The target is a carrier domain-containing protein from Bacillus.

Target sequence: MKEIKERIINTLVDASEGALDREIIVQVNDDINALSLNSLTIIRWLVNMEDEFDVEFDMEKVVLQDKLIDSFEKLTDYIQNHN

Starting nanobody, numbered sequentially along its chain: EVQLVESGGGVVQPGGSLRLSCAASGFTSGIEFEYWYRQAAGIERELIASITYKGRTRYVKSVKGRFTISRDNSENTMYLQMNSLRAEDTGLYYCAKLIFYILPDGSGNVIPIRYWGQGTLVTVSS

The predicted pose of the binder on its target:
Amino acid sequence: MKEIKERIINTLVDASEGALDREIIVQVNDDINALSLNSLTIIRWLVNMEDEFDVEFDMEKVVLQDKLIDSFEKLTDYIQNHN
Amino acid sequence: EVQLVESGGGVVQPGGSLRLSCAASGFTSGIEFEYWYRQAAGIERELIASITYKGRTRYVKSVKGRFTISRDNSENTMYLQMNSLRAEDTGLYYCAKLIFYILPDGSGNVIPIRYWGQGTLVTVSS
């Protein structure tokens, strides 16, 4: 769980291209909405996570309206159940 | 505007191979995801393969190991190599492209648009 969350956070740091660092991300606990990510960062992040974890996301659904990326816990559960 | 044209469909014996092409026209400045779908008679279209802008590929179980999706960026063309074809692979094959266009207002928001080809028929005769 914590290892997967740490890897999820690293993929987000990379996707943000310098806008976010680990310290900022960990301060939101499990509320990713507090980061106010834009759609472009979200798309990059989803692709990075697909590569990291060998999973598939429905890009259109997740980018537009999915609550999957609201919570690291939900994301971890998804990754464990689709890997 | 983006237009997609499939080619390479035809009639082939079981165990045979076909290579489908999807030529895209139009210049884009967005993030692109590319897909192959197929549709057998009386059934909804089914996603069978995908490739991301970074080149990562995925397949449904029924085609994994037999089909290979690839892309040639210099020719703006996507391919589906189909090997070990079976009767159940018969259907109309569509390419699709999902493009997230980046808004020019600096917000980082995007507009998603999905484009479809007209389809190319693959018949695997028994």
């Amino acid at each position: 769980m914590k290892e997967i969350k740490e890897r999820i956070i690293n993929t987000l740091v990379d996707a943000s291209e310098g806008a976010l660092d680990r310290e900022i991300i960990v301060q939101v606990n499990d509320d990713i909405n507090a980061l106010s990510l834009n759609s472009l960062t979200i798309i990059r992040w989803l692709v990075n996570m697909e590569d990291e974890f060998d999973v598939e996301f429905d890009m259109e659904k997740v980018v537009l309206q999915d609550k999957l990326i609201d919570s690291f816990e939900k994301l971890t559960d998804y990754i464990q159940n689709h890997n | 505007e983006v237009q997609l044209v499939e080619s390479g469909g035809g009639v082939v014996q079981p165990g045979g191979s076909l290579r489908l092409s999807c030529a895209a026209s139009g210049f884009t400045s967005g993030i692109e995801f590319e897909y192959w779908y197929r549709q057998a008679a009386g059934i909804e279209r089914e996603l069978i393969a995908s490739i991301t802008y970074k080149g990562r590929t995925r397949y449904v179980k029924s085609v994994k190991g037999r089909f290979t999706i690839s892309r040639d960026n210099s020719e703006n063309t996507m391919y589906l190599q189909m090997n070990s074809l079976r009767a159940e692979d018969t259907g109309l094959y569509y390419c699709a492209k999902l493009i997230f266009y980046i808004l020019p207002d600096g917000s980082g928001n995007v507009i998603p648009i999905r484009y479809w080809g007209q389809g190319t028929l693959v018949t695997v005769s028994s």

All structures here are computer models, and the effects on binding are predicted from them, not measured.

Round 1 applies Y53W/P112E to the starting nanobody, and the predicted grip on the target loosens greatly. Beforehand, binder Tyr53 rests on target Val47 and binder Pro112 on target Leu64; afterwards, the binder cannot be placed reliably. A bulkier ring at one site or a charge beside leucine at the other could be responsible. The starting design remains the running best.

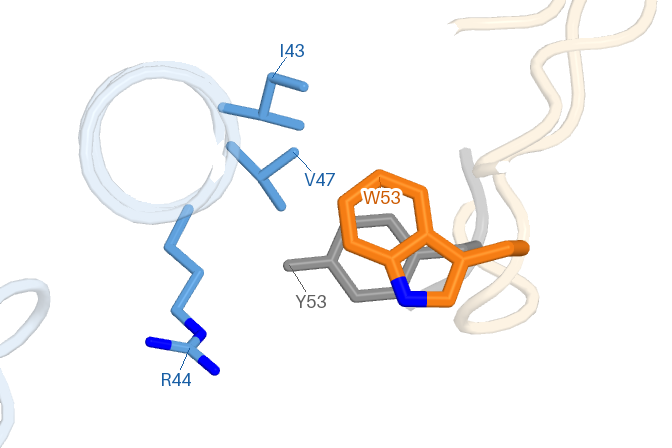
Y53W near target Ile43, Arg44 and Val47, with the old side chain in gray, the new one in orange and target residues in blue. In every panel, a dashed line is a polar contact in that particular model; only those that persist from model to model count as bonds in the text.

In round 2, Y53H/S107G is expected to leave binding about as it is. The binder's smaller His53 gives up tyrosine's contact with target Val47, while its Gly107 grazes target Asn38 just as serine does. This suggests that the tyrosine contact contributes little. Neither mutation is kept.

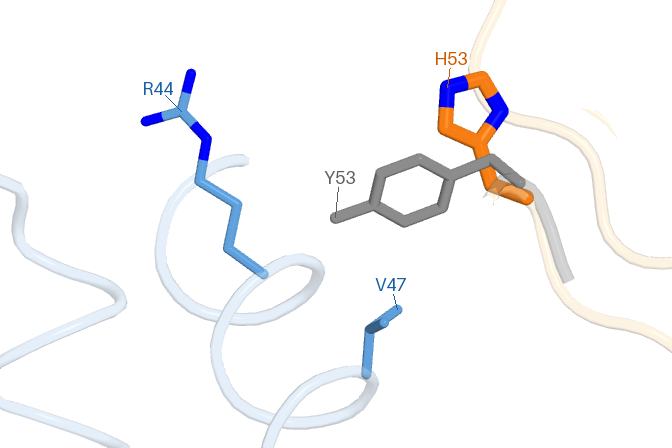
Y53H with target Arg44 and Val47.

Round 3 tries L98H, which, relative to the running best, seems to disfavor complex formation in the model. Leu98, in the binder's CDR3 loop, lies against target Glu60, and the histidine variant has no dependable pose. A rigid, polar ring may fit poorly where leucine sits, though there are no new contacts to confirm this. Leucine stays.

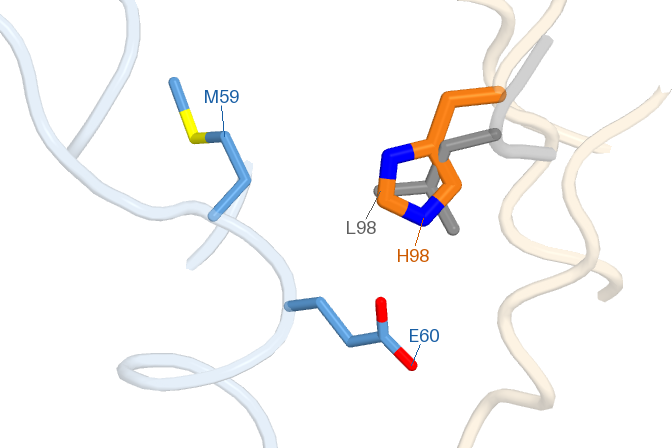
L98H with target Met59 and Glu60.

Round 4 brings T52K, which is predicted to make the nanobody bind better. Thr52, in the binder's CDR2 loop, only brushes target Val47 and Glu50. Lysine lies along target Val47, Glu50 and Met59 and forms salt bridges with Glu50 and Glu56. Its long hydrocarbon stem and positive tip probably suit this border between nonpolar and acidic surface. Elsewhere, binder Leu47 gains contact with target Glu56, while binder Ile31 leaves target Leu40 and Ile43. The T52K variant becomes the running best.

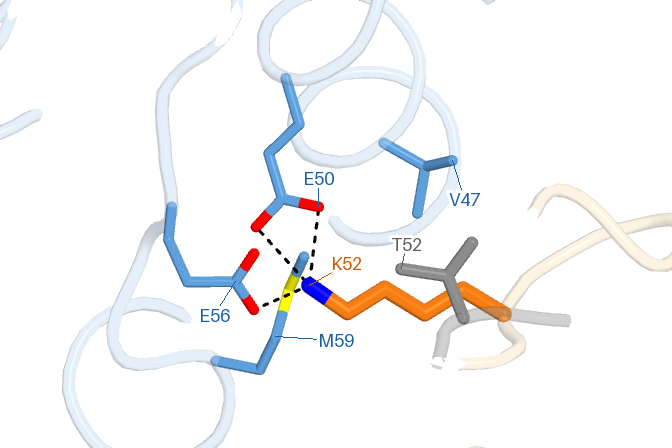
T52K with target Val47, Glu50, Glu56 and Met59.

With S107P/V110I in round 5, the modelled grip on the target tightens. Binder Val110 meets only target Ser39, whereas isoleucine also reaches Ile42 and Val63. Binder Pro107 skims target Ser36, Leu37 and Asn38, where serine has no lasting contact, and binder Phe100 picks up target Leu46. Fuller hydrophobic packing and a stiffer loop are both plausible causes, but the round does not separate them. Both mutations are carried forward.

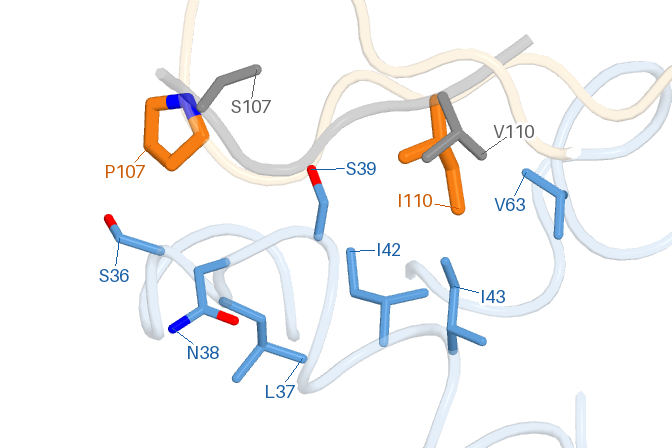
S107P/V110I, with the old binder laid onto the new pose, near target Ser36 to Ser39, Ile42, Ile43 and Val63.

Round 6 tests I111S, which is expected to leave binding essentially unchanged. Binder Ile111 makes only glancing contact with target Leu64, and serine does the same. The side chain appears too peripheral for its hydrophobicity to matter much. Neighboring binder Pro112 gains contact with target Leu64, but the mutation is not kept.

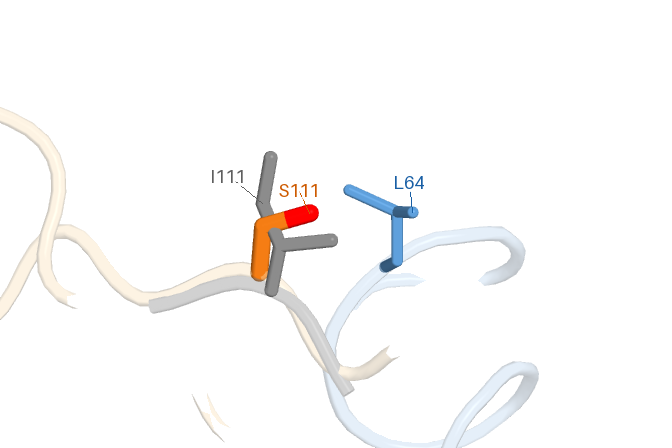
I111S with target Leu64.

In round 7, the reversal P107S seems to leave predicted complex formation unaffected relative to the running best. The binder's light contact with target Ser36, Leu37 and Asn38 shrinks to Leu37 alone. Proline thus looks dispensable while binder Ile110 is present, which hints that isoleucine matters more in round 5. The running best retains Pro107.

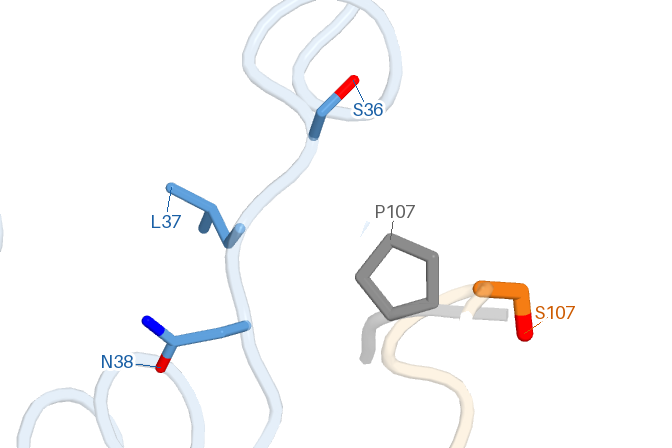
P107S with target Ser36, Leu37 and Asn38.

Round 8 introduces F33V, which is predicted to make the nanobody bind far worse. Phe33, in the binder's CDR1 loop, spans target Ile43, Val47 and Met59, a nonpolar patch on the target's helices. Valine holds no stable contact with the target. Being hydrophobic is apparently not enough here without the reach of the phenyl ring, and Phe33 stays.

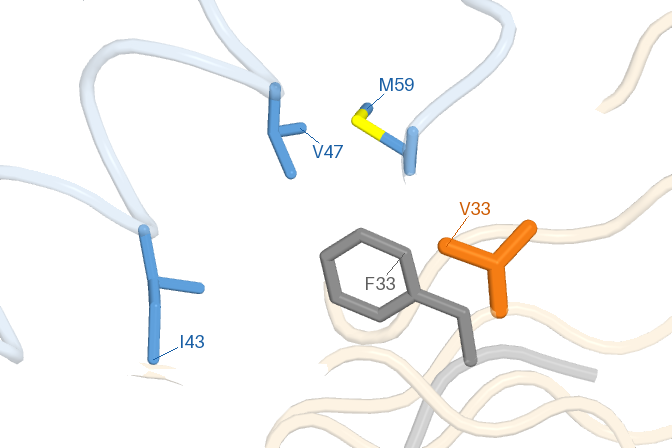
F33V with target Ile43, Val47 and Met59.

Round 9 makes S50G/P112R, and the computed grip loosens sharply. In the running best, binder Ser50 grazes target Glu56, and binder Pro112 sits against target Met59 and Val63. The variant yields no trustworthy pose. As in round 1, a charged residue replaces proline beside nonpolar target residues, which casts suspicion on that change, although each case includes a second mutation. The pair is dropped.

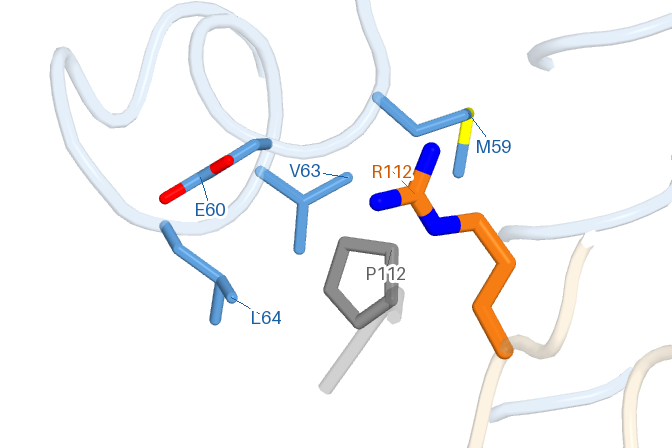
P112R with target Met59, Glu60, Val63 and Leu64.

In round 10, L98P is expected to weaken binding greatly. Binder Leu98 now leans on target Met59, and with proline the complex cannot be modelled with confidence. Proline shortens the side chain and restricts the backbone, so it may disturb both the contact and the shape of CDR3. Together with L98H, this suggests a specific fit for leucine, which is retained.

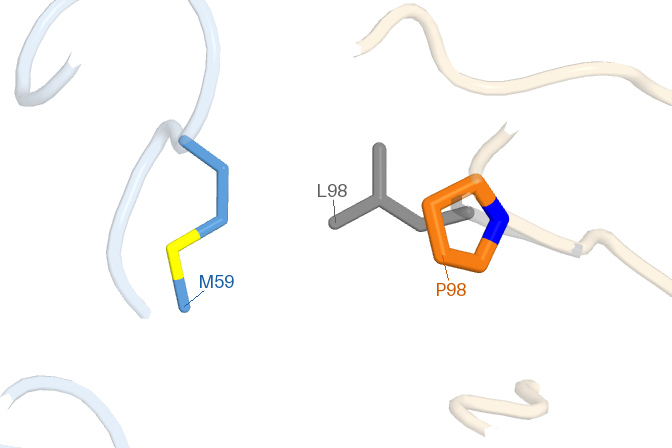
L98P, with the variant laid onto the earlier design's pose, near target Met59.

Round 11 tests F33Y/Y35W, which seems to strongly disfavor modelled complex formation relative to the running best. Binder Tyr33 keeps target Val47 and hydrogen bonds to Glu50, but lacks phenylalanine's contacts with Ile43 and Met59. Binder Trp35 loses tyrosine's faint contact with target Glu56. The new hydroxyl may draw the ring off the nonpolar patch, or tryptophan may crowd its neighbors. Neither mutation is carried forward.

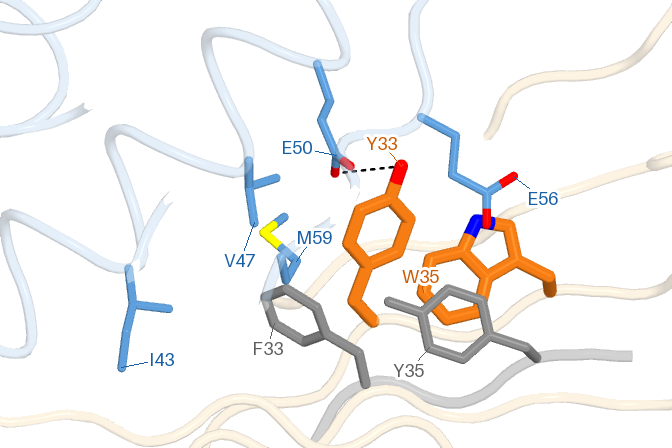
F33Y/Y35W with target Ile43, Val47, Glu50, Glu56 and Met59.

With Y53D in round 12, the nanobody is predicted to bind much as before. Binder Tyr53 lies against target Leu40 and Arg44 in the running best, while aspartate contacts Val47 instead. Since a small acid can stand in for a large ring, the position probably supplies little essential packing. The running best is unchanged.

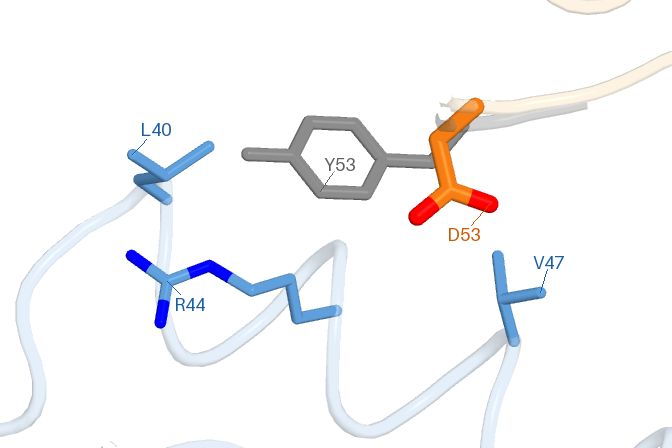
Y53D with target Leu40, Arg44 and Val47.

Round 13 makes R58Q, and the predicted grip neither tightens nor loosens appreciably. Binder Arg58 forms salt bridges with target Asp51, Asp54 and Glu56 and a hydrogen bond to the backbone of Glu50. Glutamine offers just a hydrogen bond to target Asp51, while binder Tyr37 gains one to target Glu56. That gain may compensate, or the salt bridges may be worth little in competition with water. Arginine stays.

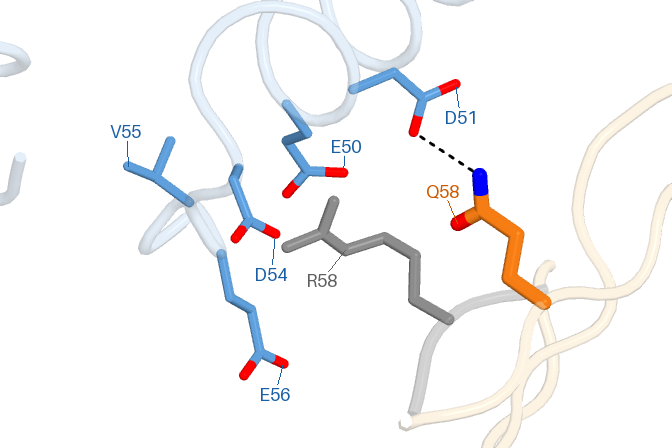
R58Q with target Glu50, Asp51, Asp54, Val55 and Glu56.

In round 14, Y53E is expected to leave binding about the same. The binder trades tyrosine's packing against target Leu40 and Arg44 for glutamate's slight contact with Arg44 and Val47. No salt bridge appears despite the nearby arginine. The result fits the tolerance already seen for histidine and aspartate, and the mutation is not adopted.

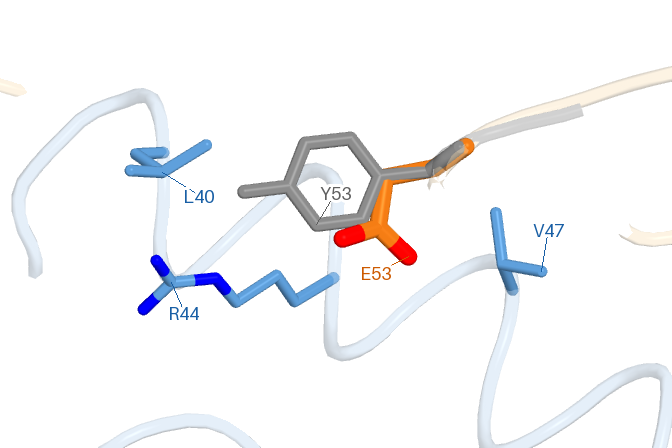
Y53E with target Leu40, Arg44 and Val47.

Round 15 applies K54R/I110V, which seems to leave computed complex formation level with the running best. Binder Lys54 has no persistent partner, whereas arginine forms a salt bridge with target Glu17 but also approaches the like charge of target Arg44. Binder Val110 keeps target Ser39 and loses Ile42 and Val63. Gains and losses may cancel, or Ile110 may matter less than round 7 suggests. Neither mutation is kept.

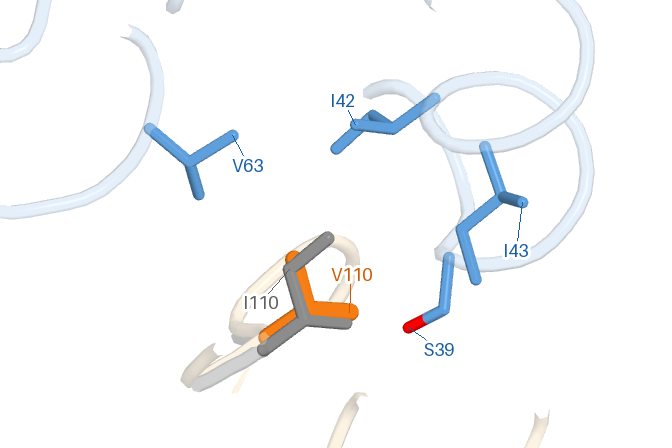
I110V with target Ser39, Ile42, Ile43 and Val63.

With R56A in round 16, the nanobody is predicted to bind about as well as before. Binder Arg56 rests on target Val47, hydrogen bonds to Asn48 and pairs with Asp51, while alanine merely brushes Val47. The lost contacts do not explain the unchanged result, though they echo round 13, where an arginine's polar links also look expendable. Arg56 remains.

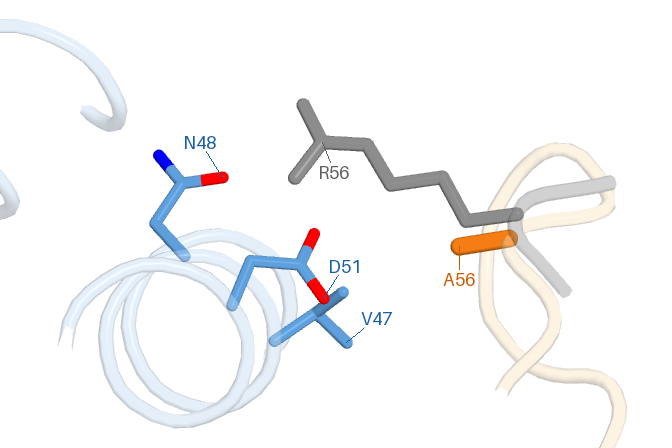
R56A with target Val47, Asn48 and Asp51.

Round 17 tries N109S, and the modelled grip holds roughly steady. Asparagine and serine at this binder position both make only marginal contact with target Ser39. Exchanging one small polar side chain for another probably changes little that the target encounters, and the running best stands.

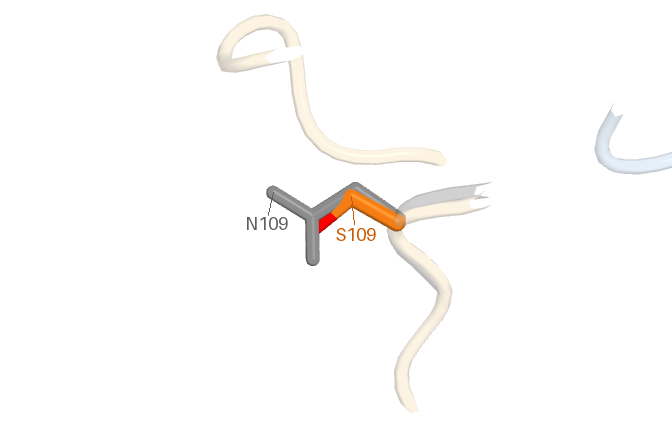
N109S, with no target residue close enough to be drawn.

In round 18, K54T is expected to improve binding. Binder Lys54 has no consistent contact, and threonine only grazes target Val47, so direct contact explains little. Nearby, binder Ser50 gains a hydrogen bond to target Glu56, and binder Tyr53 settles onto target Ile43 and Val47. A short, neutral side chain may let CDR2 seat more closely than lysine or arginine does. K54T joins the running best.

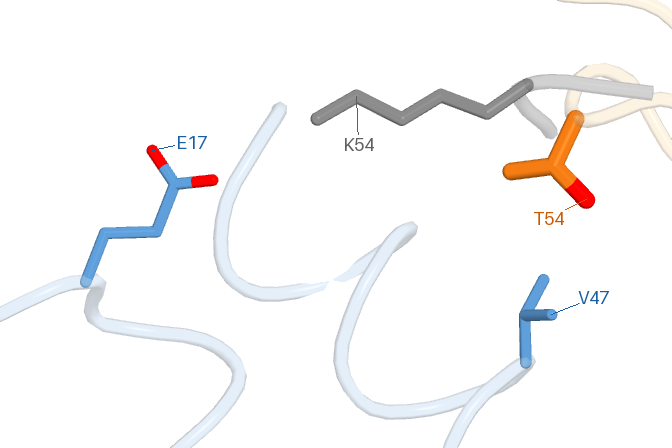
K54T with target Glu17 and Val47.

Round 19 tests Y35Q/R56S, which, relative to the running best, seems to heavily disfavor complex formation in the model. Binder Tyr35 lightly contacts target Glu56 and Met59, and binder Arg56 pairs with target Asp51; neither replacement holds a contact. Binder Phe33 also loses target Met59, and binder Ser50 and Lys52 lose their bonds to target Glu56. Because R56A is tolerated earlier, Tyr35 may be supporting its neighbors, but no variant isolates it. The pair is dropped.

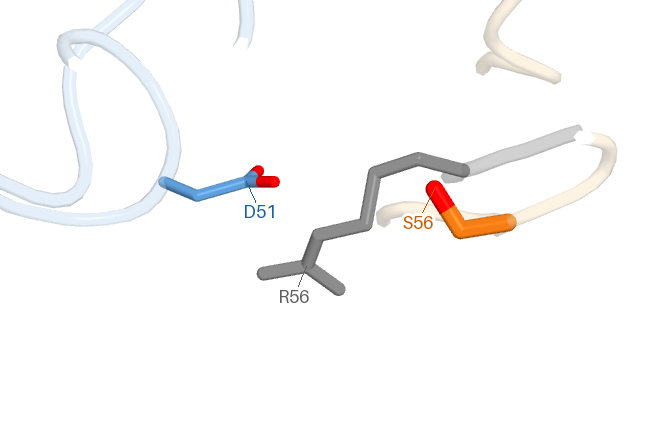
R56S with target Asp51.

The overall best design carries T52K/K54T/S107P/V110I. It is predicted to bind far better than the starting nanobody, and its interface is modelled with confidence.

Final sequence: EVQLVESGGGVVQPGGSLRLSCAASGFTSGIEFEYWYRQAAGIERELIASIKYTGRTRYVKSVKGRFTISRDNSENTMYLQMNSLRAEDTGLYYCAKLIFYILPDGPGNIIPIRYWGQGTLVTVSS

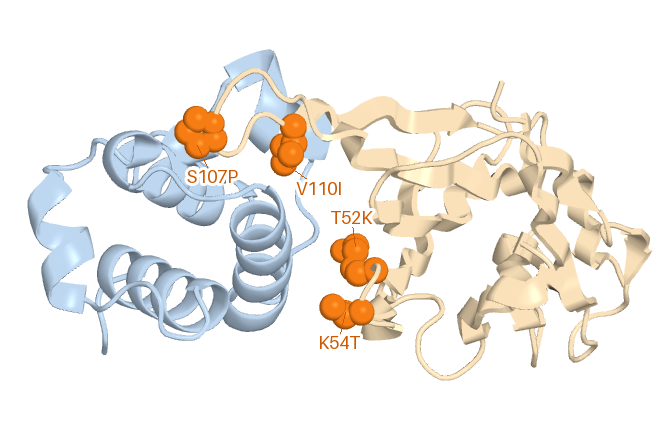
The whole final complex, with the target in pale blue, the binder in pale orange and side chains that differ from the start as orange spheres.

The predictions favor a binder that covers the target's nonpolar helical surface with well-fitted hydrophobic side chains. Binder Phe33 spans target Ile43, Val47 and Met59, and binder Leu98 also meets Met59. Binder Phe100, never mutated here, covers target Ile43, Leu46 and Met59. Binder Ile110 extends the coverage to target Ile42 and Val63, although its predicted benefit is seen only jointly with Pro107, and binder Pro112 lies on target Glu60, Val63 and Leu64.

At the acidic border, the predictions favor lysine at binder position 52, reaching target Glu50 and Glu56, and a small neutral threonine at binder position 54. Other salt bridges appear less valuable, since binder Arg56 and Arg58 can each be replaced with little predicted effect. Binder positions 53, 107, 109 and 111 also accept smaller or more polar residues.

The predictions argue against shrinking binder Phe33 or replacing binder Leu98 with histidine or proline. On the less certain evidence of paired mutations, they also favor keeping binder Tyr35, avoiding tyrosine at position 33 and keeping charge away from position 112.